# Mutating a helical minibinder against FliS

The target is the flagellar export chaperone FliS from Hyphomicrobiales. Its binding site is a mostly helical surface where hydrophobic side chains lie among polar and charged ones.

Target sequence: MFYEQARRSYENQETNFVEQTEDQHEIVRLILKELRKHLTIIVSDREIELSEQARHYSKAFTALHLLLSSIDTEKGGEISENLVTLYLYIQQQLIDGRTREEFTGDKNIVNIVADLLEAWENIR

The binder has 65 residues in three helices.

Starting sequence: SEEEEKIEEAVEQFKELENEATEKLDKADSMDDIAEILMEMLAGLSEVLKKVPSALFAFAKALLQ

Backbone model:
Amino acid sequence: MFYEQARRSYENQETNFVEQTEDQHEIVRLILKELRKHLTIIVSDREIELSEQARHYSKAFTALHLLLSSIDTEKGGEISENLVTLYLYIQQQLIDGRTREEFTGDKNIVNIVADLLEAWENIR
Amino acid sequence: SEEEEKIEEAVEQFKELENEATEKLDKADSMDDIAEILMEMLAGLSEVLKKVPSALFAFAKALLQ
């Protein structure tokens, strides 16, 4: 299942990364939390002002870019490539689904990020 | 310190790029414009991160605002 593959990517990262990246673990956790928050607002049925929607879009896209920038594809191999593909998918859904009225993309992107955040929090 | 000043400058550039993208998105009418605006913002963010890689944590904190 798609979520299980993404979850395994974070759970299988090298232990030596954890020692050098204690701040990185917190950084990724914060970014994932912010991404989930903004995606939740973007995909919601609640009406928001267009300028507020634009702000949530900018912040969600920024969060995804920071997550992409934190991935070491040279050391992570296939697992890191799967994470890159996942984040790029979410970015594409944000672009393709944006309208001035309602989000028309895959609303399941919120659940994807929630699952990633849970998996990330279980890595110590 | 000099590193802290570089990080603060990077965060200000990050906020400016985000605000500019937000203003453009507020006015955007087409999907091609949306993608272009967002890709331009990301290019700017990438330039800032190349200059000050240590600012990544500060960028994450700036998202909270």

All structures and binding effects here are computed by a model, not measured. Each step mutates the baseline, meaning the best design so far, and is compared with it.

## Step 1: T22D and L25A

In binder helix 1, T22 rests against target A54 and R55 and hydrogen-bonds to S58, while binder L25 contacts target A54 and R98. With both mutated, predicted affinity decreases, and the baseline stays.

The binder shifts: D22 only grazes target R55, and A25 keeps just target A54. Some contacts form elsewhere, but binder D29 loses its salt bridge to target R100. The losses probably outweigh the gains, though neither mutation can be blamed alone.

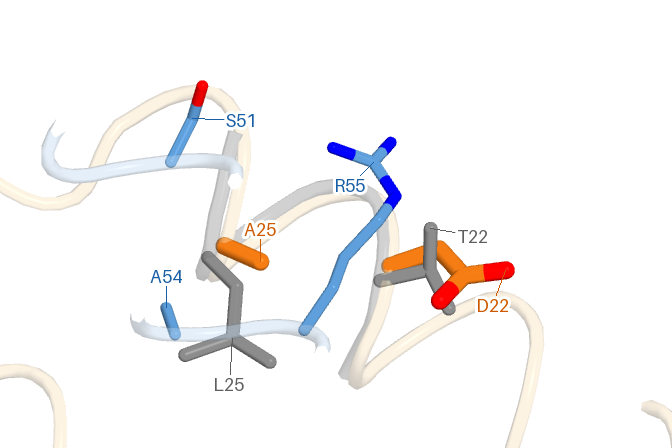
T22D and L25A near target S51, A54 and R55, with the old binder overlaid on the new pose (old side chains gray, new orange, target blue). Only one of the repeated predictions is pictured each time, with dashes for its possible hydrogen bonds; the text follows the consensus of the predictions, so the two can differ.

## Step 2: T22I and K27D

Binder T22, the hydrogen-bond partner of target S58, becomes isoleucine, and binder K27, which brushes target R100, becomes aspartate. By the model, this variant is less likely to bind, so it is dropped.

It cannot be placed reliably on the target, which leaves no contacts to explain the result.

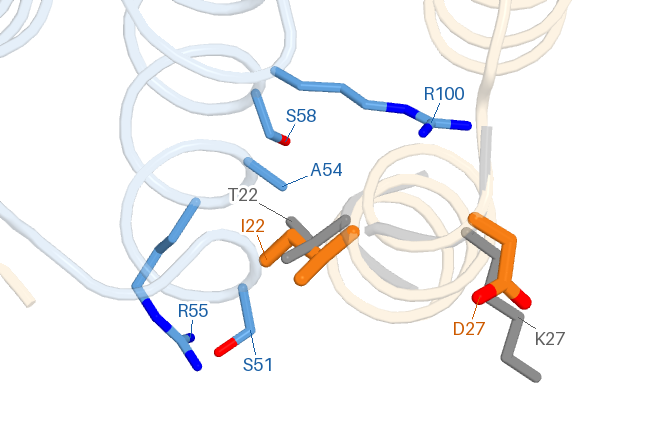
T22I and K27D with target A54, R55, S58 and R100.

## Step 3: A21R and M41E

Binder A21 in helix 1 lightly touches target S58, and binder M41 in helix 2 packs against the same serine. Predicted affinity decreases sharply, and the starting design remains the baseline.

No dependable bound arrangement emerges. Two charges replace nonpolar side chains close to the interface, so the cost of burying them is one possible cause.

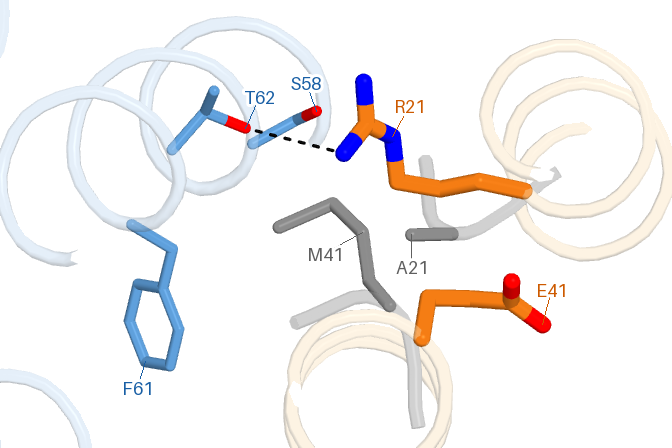
A21R and M41E beside target S58, F61 and T62.

## Step 4: T22N and A35L

Binder T22 contacts target A54, R55 and S58, while A35 in binder helix 2 touches only target I95. Predicted affinity increases, and both mutations enter the baseline.

In a shifted pose, L35 reaches target F61, I95 and R98, and binder M31 gains target L50, Q53 and Y57. N22 lies against target R55 without the bonds to S58, so those appear dispensable. Leucine plausibly fills space that alanine leaves empty, but its contribution is not isolated.

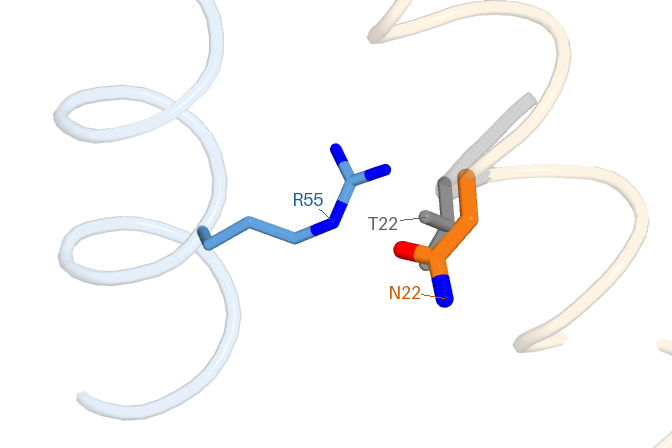
T22N beside target R55, with the old binder overlaid on the new pose.

## Step 5: L63F

L63 in binder helix 3 sits against target K59, T62, A63 and L66. The model finds the phenylalanine variant more likely to bind, and it becomes the baseline.

F63 keeps those neighbors and adds target E34. Binder L64 gains target I27 and I31, although binder F14, L56 and F59 lose some packing. The broad ring probably fills this hollow better, lying against the nonpolar portions of the surrounding side chains.

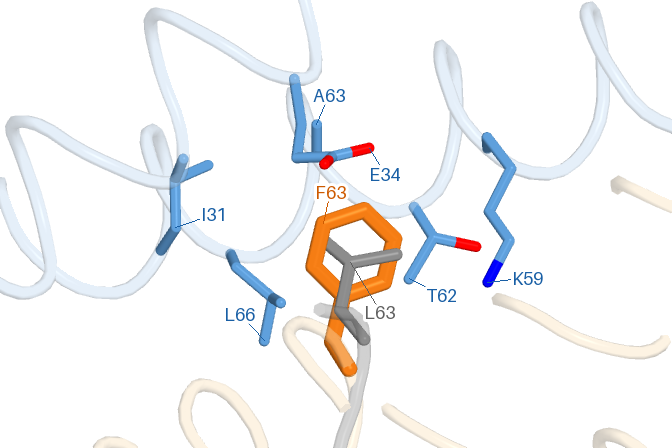
L63F among target I31, E34, K59, T62, A63 and L66.

## Step 6: A28S and F63Q

Binder loop residue A28 skims target L50, and binder F63 occupies the hollow around target T62 and A63. This pair lowers predicted affinity and is discarded.

S28 sits much as alanine does. Q63 hydrogen-bonds to target K59 and touches I31, but gives up packing against E34, K59 and A63. Position 63 is the likelier cause, since a polar amide would be a poor substitute for a hydrophobic ring.

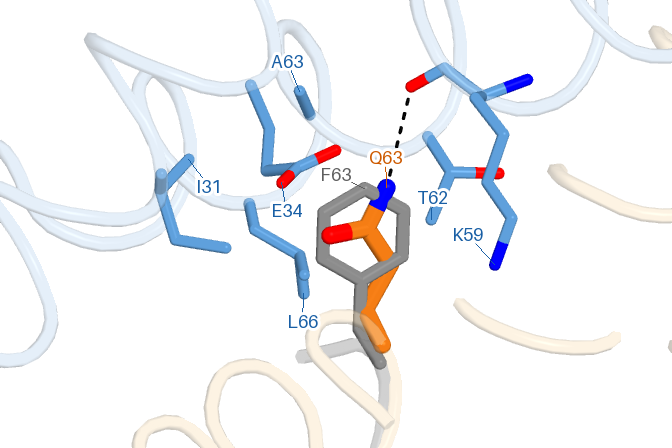
F63Q among target I31, E34, K59, T62, A63 and L66.

## Step 7: L25Q and L42F

Binder L25 touches target A54, and L42 in binder helix 2 lies against target F61 and H65. By the model, the result is far less likely to bind, so neither mutation is kept.

Q25 still meets target A54. F42 adds target T62, but binder S46 loses its hydrogen bond to target H65. The ring may crowd a closely fitted part of the interface, and the glutamine could add to the cost.

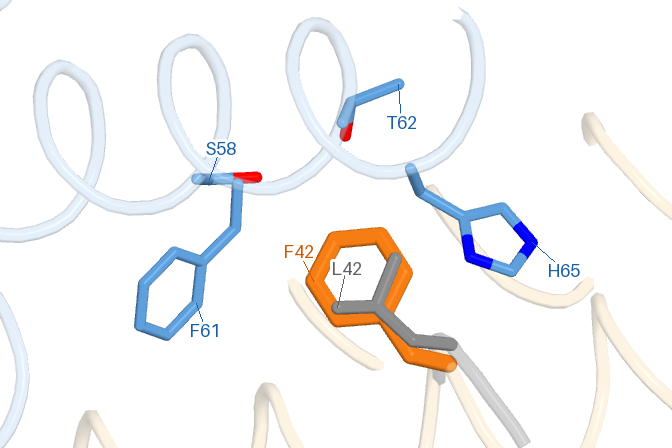
L42F facing target S58, F61, T62 and H65.

## Step 8: L38T and F57H

L38 in binder helix 2 covers target Y57, S58 and F61, while F57 in binder helix 3 meets target Q24 and I27. Predicted affinity is about unchanged, and the baseline stands.

T38 retains only target F61. H57 keeps the old ring's partners and hydrogen-bonds to target D23, which also forms a salt bridge with binder K61. These polar gains may offset the thinner packing.

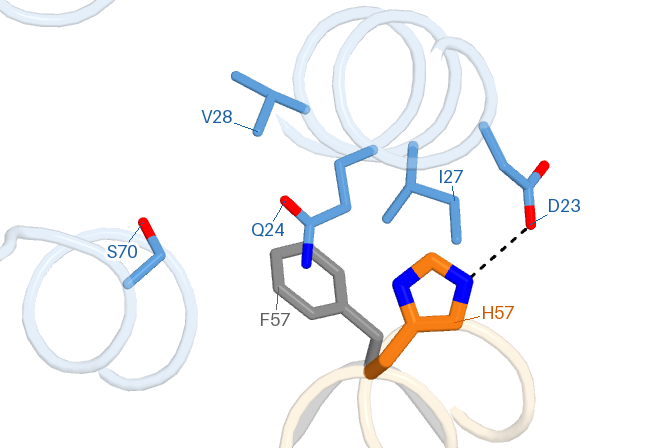
F57H near target D23, Q24 and I27.

## Step 9: L42F and L56W

Binder L42 contacts target F61 and H65, and L56 in binder helix 3 rests on target S69 and S70. With both replaced, predicted affinity decreases, and the leucines stay.

W56 spreads onto target Q24, I27, I31 and L66 and makes new hydrogen bonds, while F42 again adds target T62. More contacts evidently need not mean a better fit. L42F is shared with step 7 and is the natural suspect, though it is not tested alone.

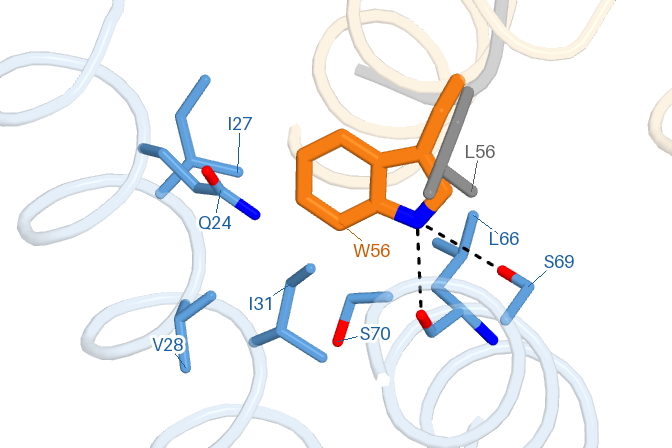
L56W among target Q24, I27, I31, L66, S69 and S70.

## Step 10: F57P

Binder F57 leans on target Q24 and I27. The proline variant is about as likely to bind, by the model, and is not adopted.

P57 scarcely reaches target I27, suggesting that the ring's contacts contribute little. Proline often disrupts helices, but may be tolerated here because it sits early in helix 3.

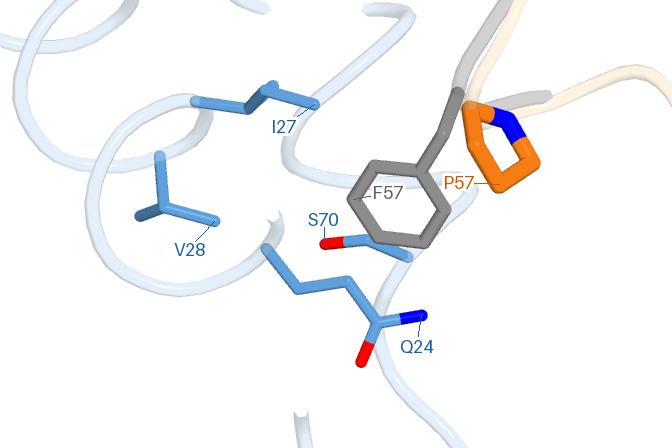
F57P near target Q24, I27, V28 and S70.

## Step 11: L38I and F59I

Binder L38 lies across target Y57, S58 and F61, while F59 in binder helix 3 only brushes target L66. Predicted affinity increases, making this the new baseline.

Both isoleucines keep the same partners, so their own contacts do not explain the gain. Elsewhere, binder F14 and L42 pick up target T62, and binder M39 reaches target I95. The helices may settle more snugly, through either mutation or both.

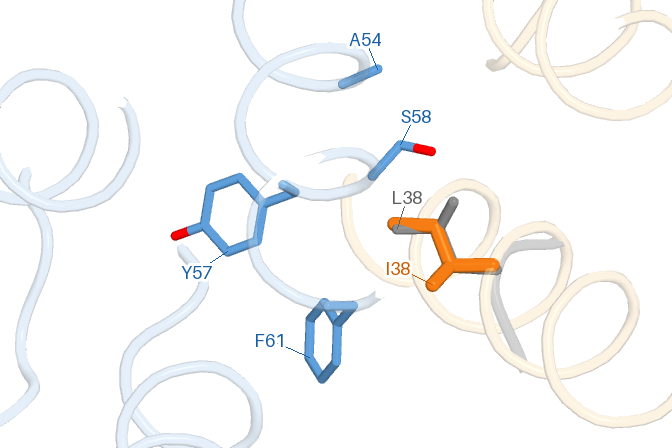
L38I against target A54, Y57, S58 and F61.

## Step 12: L25A

Binder L25, resting on target A54, is now mutated alone. Predicted affinity holds roughly steady, and the baseline keeps leucine.

A25 makes only glancing contact with target A54 and R55, so a large side chain seems unnecessary here. That points toward T22D as the problem in step 1, although the baseline and pose have since changed.

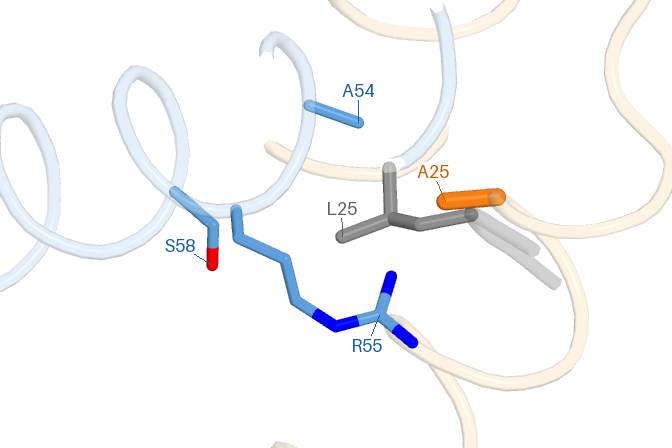
L25A near target A54, R55 and S58.

## Step 13: I38V and F57W

Binder I38 contacts target Y57, S58 and F61, and binder F57 contacts target Q24 and I27. The model sees little difference in the likelihood of binding, and neither mutation is carried forward.

V38 loses target Y57, while W57 adds target V28 and S70. The effects could cancel, or both could be small, as the tolerance of proline at binder position 57 suggests.

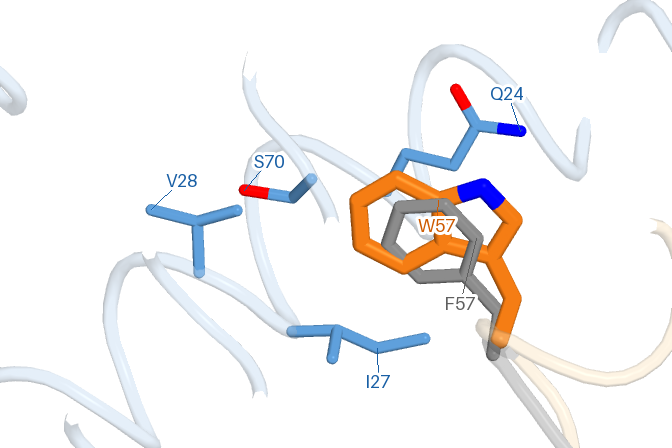
F57W beside target Q24, I27, V28 and S70.

## Step 14: E18D and L64F

E18 in binder helix 1 forms a salt bridge with target K59, and L64 in binder helix 3 touches target I27, L30 and I31. Predicted affinity hardly moves, leaving the baseline in place.

The shorter D18 has no lasting target contact. F64 trades target I27 for E34 and A63. Either the salt bridge is worth little, as is common for exposed ones, or the new packing compensates.

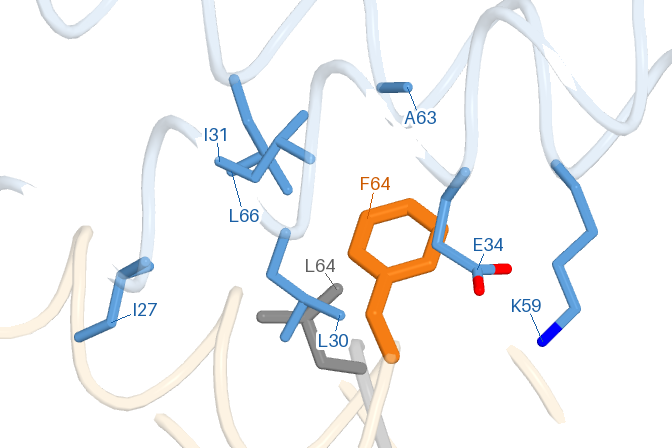
L64F among target I27, L30, I31, E34 and A63.

## Step 15: N22Y and I34S

Binder N22 hydrogen-bonds to target R55, and I34 in binder helix 2 sits against target L50 and A54. Binding is about equally likely, by the model, so the baseline is retained.

Y22 lies along target R55 and hydrogen-bonds to K59. S34 hardly reaches the target, but binder M31 takes up target L50 and A54, perhaps covering for the missing isoleucine.

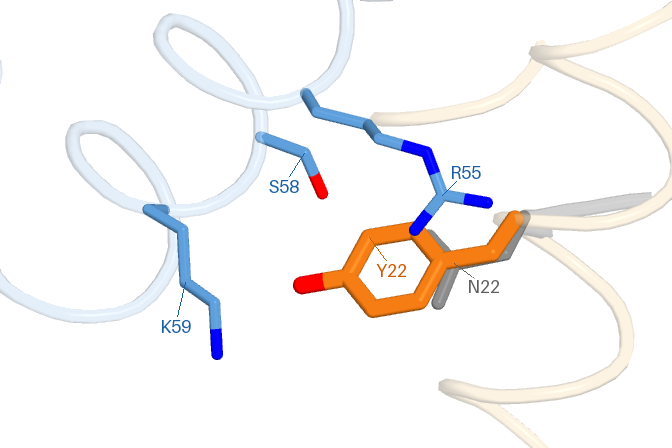
N22Y near target R55, S58 and K59.

## Step 16: I34A and V48I

Binder I34 touches target L50 and A54, whereas V48, further along binder helix 2, has no persistent target contact. Predicted affinity stays about level, and the pair is not kept.

A34 just grazes target A54, and I48 remains off the interface. Binder M31 again picks up target L50 and A54, supporting the idea that position 34 needs little bulk.

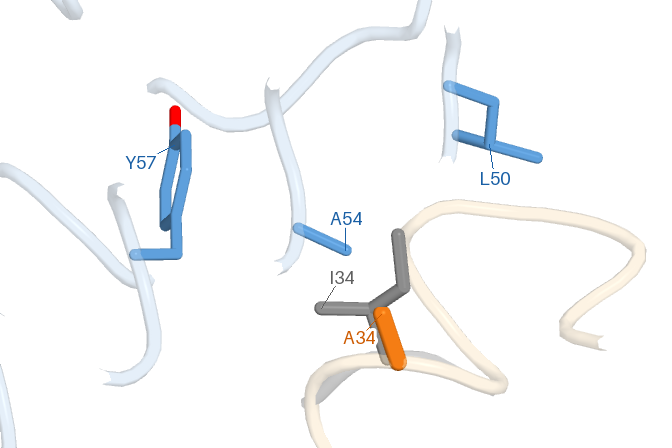
I34A near target L50, A54 and Y57.

## The best design

The baseline from step 11 ranks highest, carrying T22N, A35L, L38I, F59I and L63F. Its predicted affinity is far above that of the start, and its interface is modelled with confidence.

Final sequence: SEEEEKIEEAVEQFKELENEANEKLDKADSMDDILEIIMEMLAGLSEVLKKVPSALFAIAKAFLQ

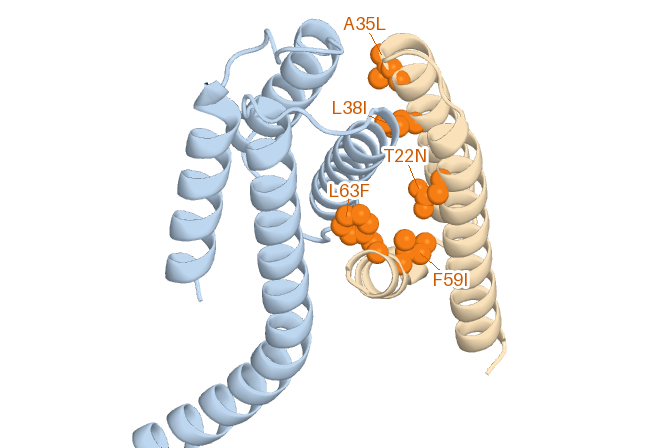
The final complex, with the target pale blue, the binder pale orange and side chains that differ from the start as orange spheres.

## What FliS wants from a binder

The predictions favor an aliphatic face on binder helix 2, with L35, I38, M39 and L42 gathered around target F61 and extending to Y57, H65 and I95. On helix 3 they favor an aromatic ring at binder position 63, against target T62, A63 and L66. L63F is the only gain traced to a single mutation. Beside it, leucine or phenylalanine at binder position 64 covers target L30 and I31.

Polar contacts border this core: binder N22 and D26 meet target R55, binder D32 meets target R98, and binder S46 meets target H65. Binder positions 25, 34 and 57 accept smaller side chains with little predicted cost.

The predictions disfavor phenylalanine at binder position 42, glutamine at 63, charges at 21 and 41, and aspartate or isoleucine at 22. Each of these cautions rests on paired mutations, so the individual blame remains uncertain.